Interviewer: The target is an SCP2 domain-containing protein from an unclassified Chloroflexota bacterium, possibly one domain of a longer protein. The binder is a nanobody, numbered sequentially along its chain.
Target sequence: MLRAVVSLSIDYLGKLCKGFDLAEEKMAKFPTPQWTQAFMDKLNHDAQYGEIARNWEGDIYLIIDPSGSLSSQVVMYFDLWHGKCRQAYVVDNLDAQKPAFTFKAPYDTMVRVMKGELHVMQALLTRKVHLEGNFTVLMRSVPVVLDFVRCAQEITDSIV
Starting nanobody: QVQLQESGGGLEQPGGSLRLSCATSGVALSRLYVGWYRQAPGKQRELVATFLGGDDIYYADFVEGRFTISRDNAKNTVYLQMNGLRPEDTAVYYCHALHIDRAYNTLDYYWGQGTQVTVSS

A model of the two together, with the target as the first chain:
Amino acid sequence: MLRAVVSLSIDYLGKLCKGFDLAEEKMAKFPTPQWTQAFMDKLNHDAQYGEIARNWEGDIYLIIDPSGSLSSQVVMYFDLWHGKCRQAYVVDNLDAQKPAFTFKAPYDTMVRVMKGELHVMQALLTRKVHLEGNFTVLMRSVPVVLDFVRCAQEITDSIV
Amino acid sequence: QVQLQESGGGLEQPGGSLRLSCATSGVALSRLYVGWYRQAPGKQRELVATFLGGDDIYYADFVEGRFTISRDNAKNTVYLQMNGLRPEDTAVYYCHALHIDRAYNTLDYYWGQGTQVTVSS
Repeated sequence: MLRAVVSLSIDYLGKLCKGFDLAEEKMAKFPTPQWTQAFMDKLNHDAQYGEIARNWEGDIYLIIDPSGSLSSQVVMYFDLWHGKCRQAYVVDNLDAQKPAFTFKAPYDTMVRVMKGELHVMQALLTRKVHLEGNFTVLMRSVPVVLDFVRCAQEITDSIV
Repeated sequence: QVQLQESGGGLEQPGGSLRLSCATSGVALSRLYVGWYRQAPGKQRELVATFLGGDDIYYADFVEGRFTISRDNAKNTVYLQMNGLRPEDTAVYYCHALHIDRAYNTLDYYWGQGTQVTVSS
């Protein structure tokens, strides 16, 4: 693993290497099914997200429309509840769930958010990311939105 | 630092009108996303109206065309014109501003101290 190789000099400072596993945060290519699972794992194990989102109740769709290098729509479902993601998967049919919120944007817009080139709240306020759902609830919960995006950015290895 | 000062609240009769003002300072209004919230006793603070990017505007469903948000960037002031007032509009009205600093990829938000609107029942 590339990160484990990069950190070998730190281990040289007396850290015992006897059977120690060099655990890495799972990384994935956005927006693959592997990314969806890695993100669920991240949300469920990130202590900061768990605290910030502990009162959040609302499942979501992320709807990623074709643009740039993405040739077909990708829809992901996340069942977000009290600082946990109870299930997550790539959806084949939009009618499979009726989420509290739907966030929809072209792939290139989502990539800009993932790269930190476009702030997620600016994207929502300028409708570059289209929201369906209770806007008042969302605006009360800005820290939850920011931390959800932080978690996504931290597990993203590359972009398709 | 952004500062917000609301004014224009008061007591009105049903069907009456009030115009609320939010004077902004610290950052030019053109760089802020400014809106109005309200909070009745024992209720959660709820969005009334807010500017989005450009001249786009969001109104909550309960506004029902009775309120109009506007701004004067030269005066750094946002307004809420409230017509057709009803007793259920009784609340403290707060100005709220978002400032997104793209150089540091940060978001700051600010609340005014509020102005009371009371509509007699």
How does this first template sit?

Designer: Every structure here is computed, and every binding effect I mention is a computational prediction, not a measurement. The nanobody sits over target helices and the loop around His119. In CDR1, Tyr33 lies against target Leu125 and Thr126. In CDR2, Leu52 touches Leu125 and Phe135, Tyr58 covers Phe135, Asp56 forms a salt bridge with Arg127, and the backbone of Gly53 hydrogen-bonds with that of Leu125. In CDR3, Ile100 meets His119, Met121 and Gln122, while Leu107 meets His119, Met121 and Val142. Framework residues join in: Leu47 rests on Phe135 and Thr136, and Gln44 hydrogen-bonds to Arg140. One awkward spot is the binder's Arg102, close to the target's Arg112, also positive.

Interviewer: The first round is p.Leu107Phe, in CDR3. What does a larger, aromatic side chain do there?

Designer: It is predicted to impair binding, plainly. Leu107 nestles against His119, Met121 and Val142 of the target; with phenylalanine, the model no longer settles on a reliable placement, so no new contacts can be read. The added bulk may simply not fit. The template stays as it was.

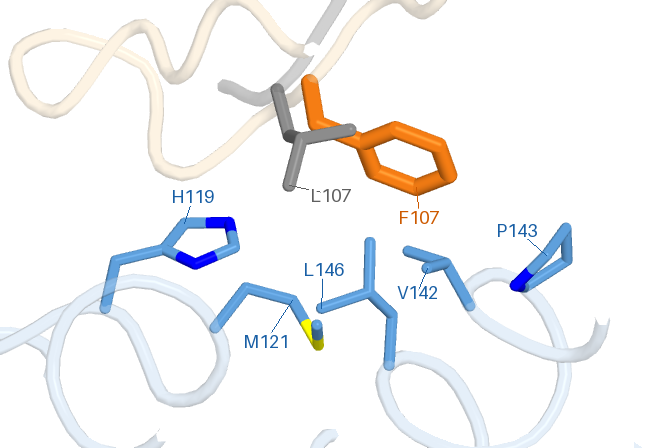
p.Leu107Phe beside target residues His119, Met121 and Val142, with the old side chain gray, the new one orange and the target blue. In every panel, a dashed line is a polar contact in that particular model; the description keeps to bonds found in a majority of the models.

Interviewer: Next, p.Leu52Ile in CDR2. Both side chains are greasy and equal in size. Does the swap matter?

Designer: Yes: it is predicted to impair binding strongly. Leu52 touches target Leu125 and Phe135, and the isoleucine version has no dependable pose. Since size and polarity hardly change, the different branching is a likely culprit, though the contacts can't prove it. Leu52 stays in the template.

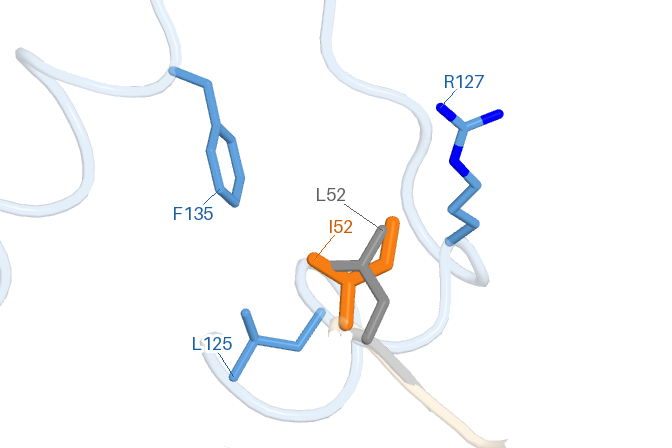
p.Leu52Ile near target residues Leu125, Arg127 and Phe135.

Interviewer: Then CDR1, with p.Tyr33Val. That trades a large aromatic ring for a small aliphatic group.

Designer: Binding is predicted to suffer badly. Tyr33 covers target Leu125 and Thr126, and once valine replaces it the predicted complex becomes unreliable. Valine is probably too small to cover the same surface. The template keeps Tyr33.

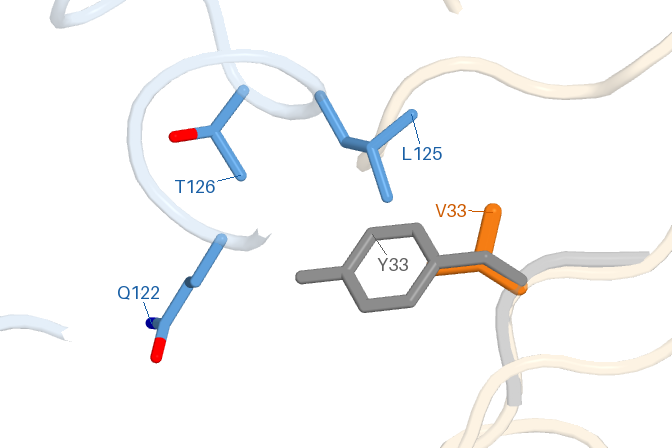
p.Tyr33Val facing target residues Gln122, Leu125 and Thr126.

Interviewer: Back to position 107 with p.Leu107Met, which stays greasy but is unbranched and more flexible. How does it compare?

Designer: This replacement, too, is predicted to impair binding, and by a large margin. Leucine's contacts with target His119, Met121 and Val142 have no trustworthy counterpart in the methionine model. Flexibility may count against it, but that is only an inference. Leu107 remains.

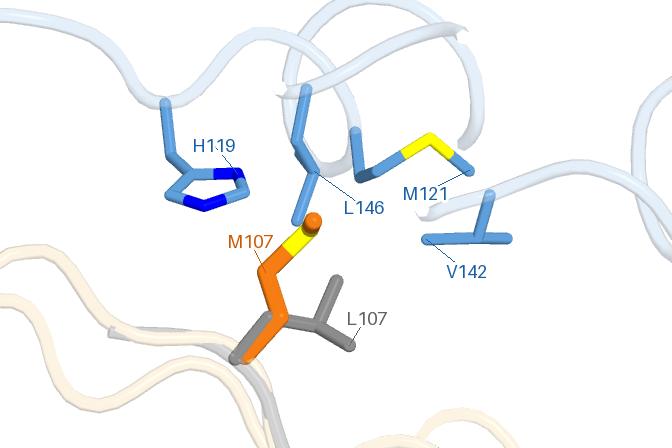
p.Leu107Met, laid onto the earlier design's pose, by target residues His119, Met121 and Val142.

Interviewer: Now p.Ile100Val, also in CDR3. It takes away a single methylene group and keeps the branching.

Designer: Even so, it is predicted to impair binding strongly. Ile100 fills space against target His119, Met121 and Gln122, and the valine variant yields no pose worth reading. Lost greasy contact is the simplest explanation. The template is unchanged.

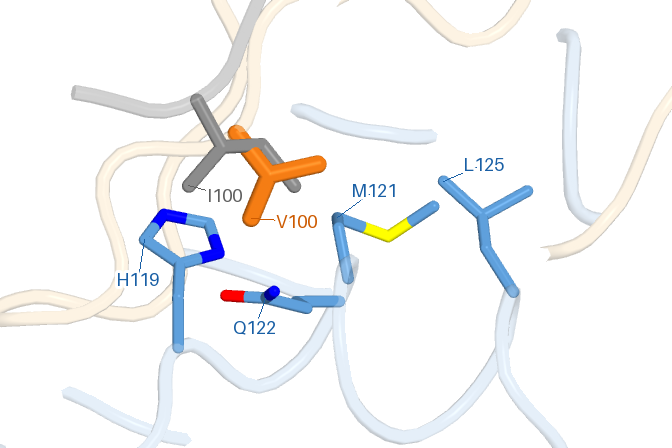
p.Ile100Val, laid onto the earlier design's pose, with target residues His119, Met121 and Gln122.

Interviewer: This round pairs two replacements, p.Gly53Asp in CDR2 and p.Arg102Glu in CDR3. The second puts a negative charge near the target's Arg112. What does the pair do?

Designer: Together they are predicted to impair binding, by a plain margin. Gly53 gives a backbone hydrogen bond to Leu125, and Arg102 sits near a like charge; neither new residue can be placed with confidence. Glutamate looks sensible beside Arg112, so charge alone doesn't explain the result, and the round can't say which replacement does the harm. Neither is kept.

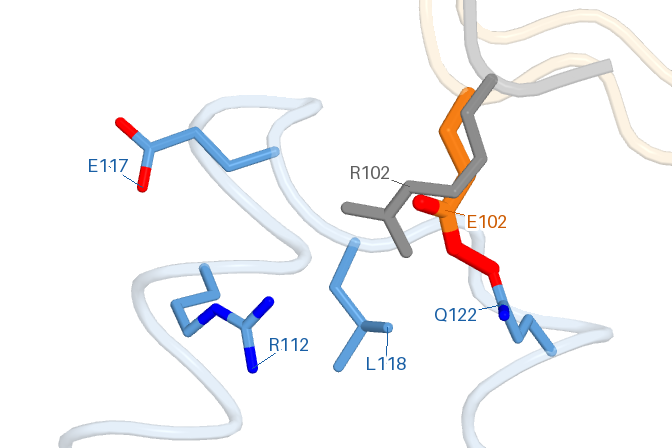
p.Arg102Glu, from the paired round, near target residues Arg112, Glu117 and Gln122.

Interviewer: Position 102 again, alone this time: p.Arg102Asn, a shorter, uncharged polar side chain.

Designer: It is predicted to improve binding, clearly. Arg102 had only the nearby positive charge of target Arg112. Asn102 hydrogen-bonds to the backbone of His119 and to Gln122, and the binder's Tyr33 gains a hydrogen bond to Gln122 as well. Removing the like charge while adding polar contacts plausibly accounts for the gain. Asn102 enters the template.

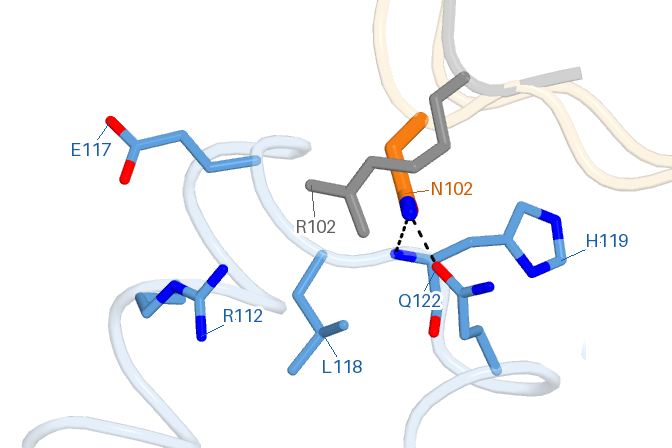
p.Arg102Asn near target residues Arg112, His119 and Gln122.

Interviewer: On that new template comes p.Tyr58His in CDR2, a smaller and more polar ring over the target's Phe135.

Designer: Binding is predicted to stay about the same. Histidine still lies on Phe135, as tyrosine did, while the neighboring framework residue Leu47 loses its contact with target Met139. Keeping an aromatic ring on Phe135 may be why so little changes. With no gain to carry forward, Tyr58 stays.

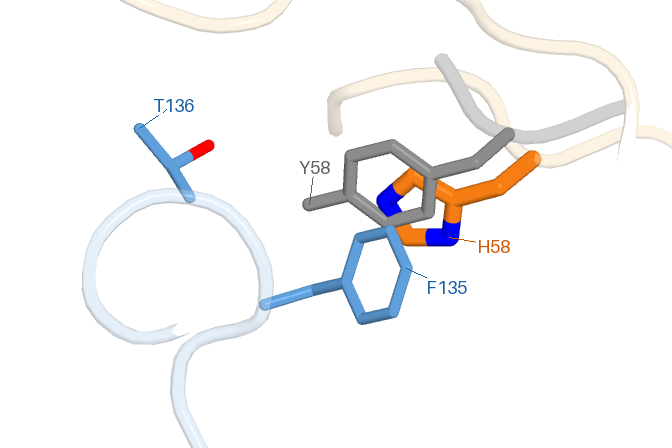
p.Tyr58His over target residues Phe135 and Thr136.

Interviewer: What about p.Tyr33Leu? Leucine is bigger than valine but has neither ring nor hydroxyl.

Designer: It is predicted to impair binding strongly. In this template Tyr33 hydrogen-bonds to target Gln122 and rests on Leu125; the leucine model offers no firm pose. Leucine can't make that side-chain hydrogen bond, which probably contributes. Tyr33 stays.

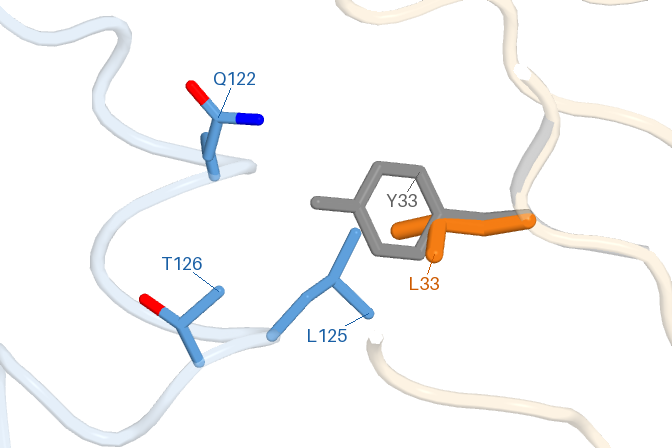
p.Tyr33Leu, laid onto the earlier design's pose, beside target residues Gln122, Leu125 and Thr126.

Interviewer: Another pair, both in CDR3: p.Asn105Phe, where asparagine touches the target's Gly116, and p.Leu107Met, now on the template with Asn102.

Designer: The pair is predicted to impair binding by a wide margin. Asn105's contact with Gly116 and Leu107's contacts with His119, Met121 and Val142 all give way to an unreliable model. Methionine fared just as badly alone on the earlier template, so it may well be to blame here; the effect of Phe105 can't be isolated. Both original residues stay.

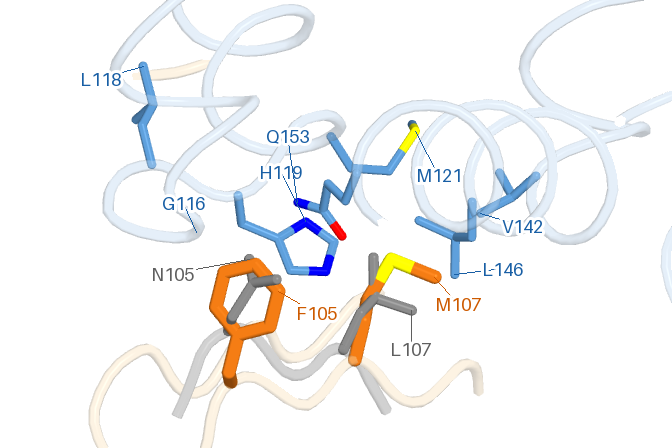
p.Asn105Phe and p.Leu107Met around target residues Gly116, His119, Met121 and Val142.

Interviewer: Position 58 returns with p.Tyr58Phe. The ring stays and only the hydroxyl goes.

Designer: Here binding is predicted to improve, by a clear step. The listed contact is the same before and after: the ring lies on target Phe135. Shedding a polar group beside a greasy partner may help, but the contacts themselves show no difference. Phe58 joins the template.

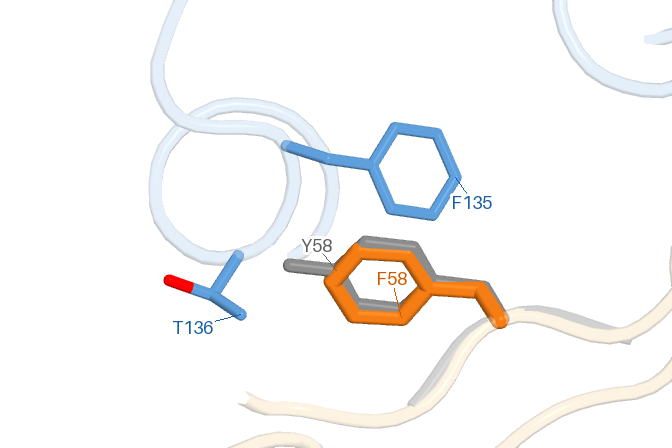
p.Tyr58Phe against target residues Phe135 and Thr136.

Interviewer: Next is p.Ile100Lys, putting a long, positively charged side chain where the greasy isoleucine sits.

Designer: That is predicted to impair binding severely. Ile100 lies against target His119, Met121 and Gln122, and with lysine the model finds no convincing arrangement. Burying a charge against a largely greasy patch is probably costly. Ile100 holds its place.

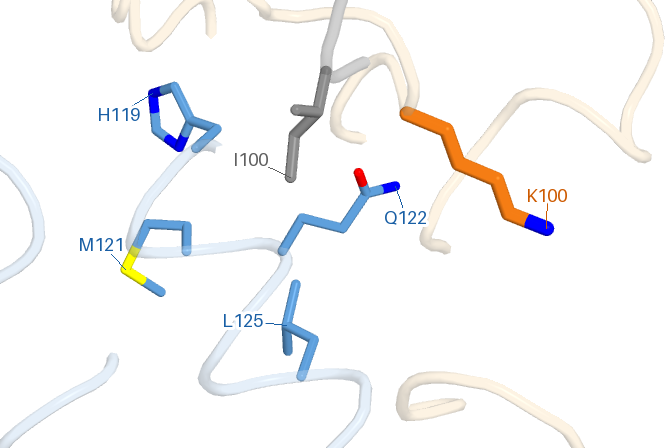
p.Ile100Lys, laid onto the earlier design's pose, near target residues His119, Met121 and Gln122.

Interviewer: Two CDR2 replacements now come together: p.Leu52Arg, which brings a positive charge near the target's Arg127, and p.Phe58His.

Designer: The combination is predicted to improve binding, again clearly. Arg52 hydrogen-bonds to the backbone of target Leu124 and Leu125 and still lies along Leu125, Arg127 and Phe135. His58 keeps its place on Phe135. There are costs: Arg52 is close to the like-charged Arg127, and Gly53 loses its backbone hydrogen bond with Leu125. The new hydrogen bonds may outweigh them, but this round doesn't separate the two replacements. Both enter the template.

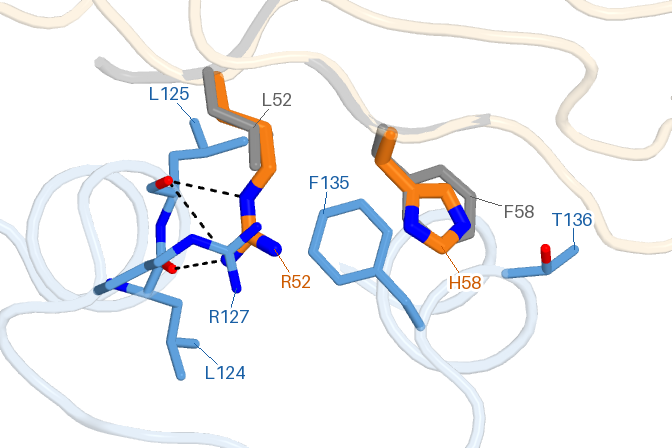
p.Leu52Arg and p.Phe58His near target residues Leu124, Leu125, Arg127 and Phe135.

Interviewer: Then p.Tyr109Glu, late in CDR3, where the tyrosine has no steady contact with the target.

Designer: It is predicted to improve binding, and plainly so. Glu109 has no steady target contact either, so the contacts don't explain the gain. I'd leave the cause open. Glu109 is carried forward.

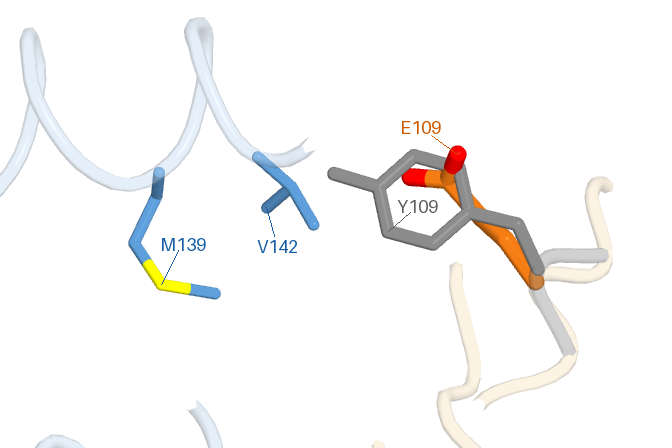
p.Tyr109Glu, with target residues Met139 and Val142 drawn nearby.

Interviewer: And p.Arg52Leu, which puts the original leucine back at position 52 while His58 and the other changes stay?

Designer: It is predicted to impair binding, by a plain margin. Leu52 still touches target Leu125 and Phe135, and Gly53 regains its backbone hydrogen bond with Leu125. But the side-chain hydrogen bonds to the backbone of Leu124 and Leu125 vanish, and the binder's Leu107 loses its contact with Val142. Losing Arg52's polar contacts is the likeliest reason, even though the like charge near Arg127 goes too. Arg52 stays.

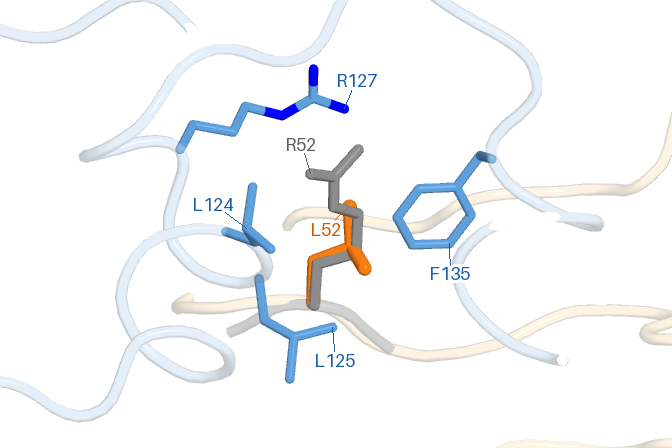
p.Arg52Leu by target residues Leu124, Leu125, Arg127 and Phe135.

Interviewer: So which design comes out best overall?

Designer: The template from the p.Tyr109Glu round. It differs from the start by Arg52, His58, Asn102 and Glu109, and is predicted to bind far better than the starting nanobody.
Final nanobody: QVQLQESGGGLEQPGGSLRLSCATSGVALSRLYVGWYRQAPGKQRELVATFRGGDDIHYADFVEGRFTISRDNAKNTVYLQMNGLRPEDTAVYYCHALHIDNAYNTLDEYWGQGTQVTVSS

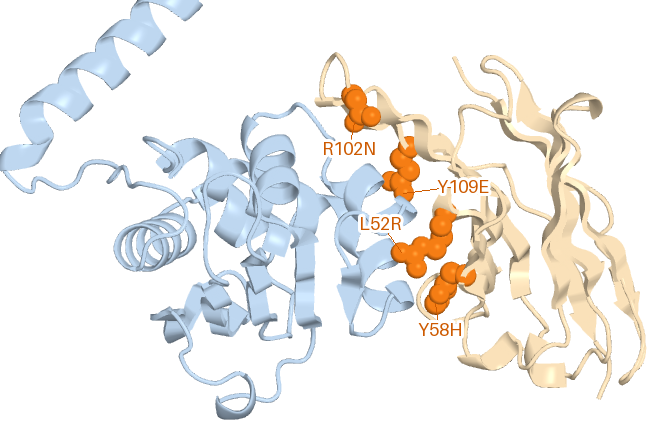
The whole final complex, with the target in pale blue, the binder in pale orange and the side chains that differ from the start as orange spheres.

Interviewer: What does this target want from a binder?

Designer: The predictions favor a snug, greasy core with polar contacts around it. At position 100, keep isoleucine: shortening it or charging it is predicted to hurt badly. At 107, keep leucine; phenylalanine and methionine both fall short. Position 33 wants tyrosine, which pairs a ring on Leu125 and Thr126 with a hydrogen bond to Gln122; valine and leucine do not replace it.

Position 102 suits a short, neutral polar residue such as asparagine, which reaches His119's backbone and Gln122. Avoid arginine there, facing Arg112; glutamate remains unresolved, because it was only tried alongside Asp53. At 52, arginine beats leucine in the later template, apparently through the backbone of Leu124 and Leu125, while isoleucine does poorly in the original one.

Position 58 needs an aromatic ring on Phe135. Phenylalanine is predicted to beat tyrosine, whereas histidine merely matches it, and histidine's own share in the later paired gain is unknown. Asp56, never varied, is worth keeping for its salt bridge with Arg127. Glutamate at 109 is favored too, for reasons the contacts don't reveal.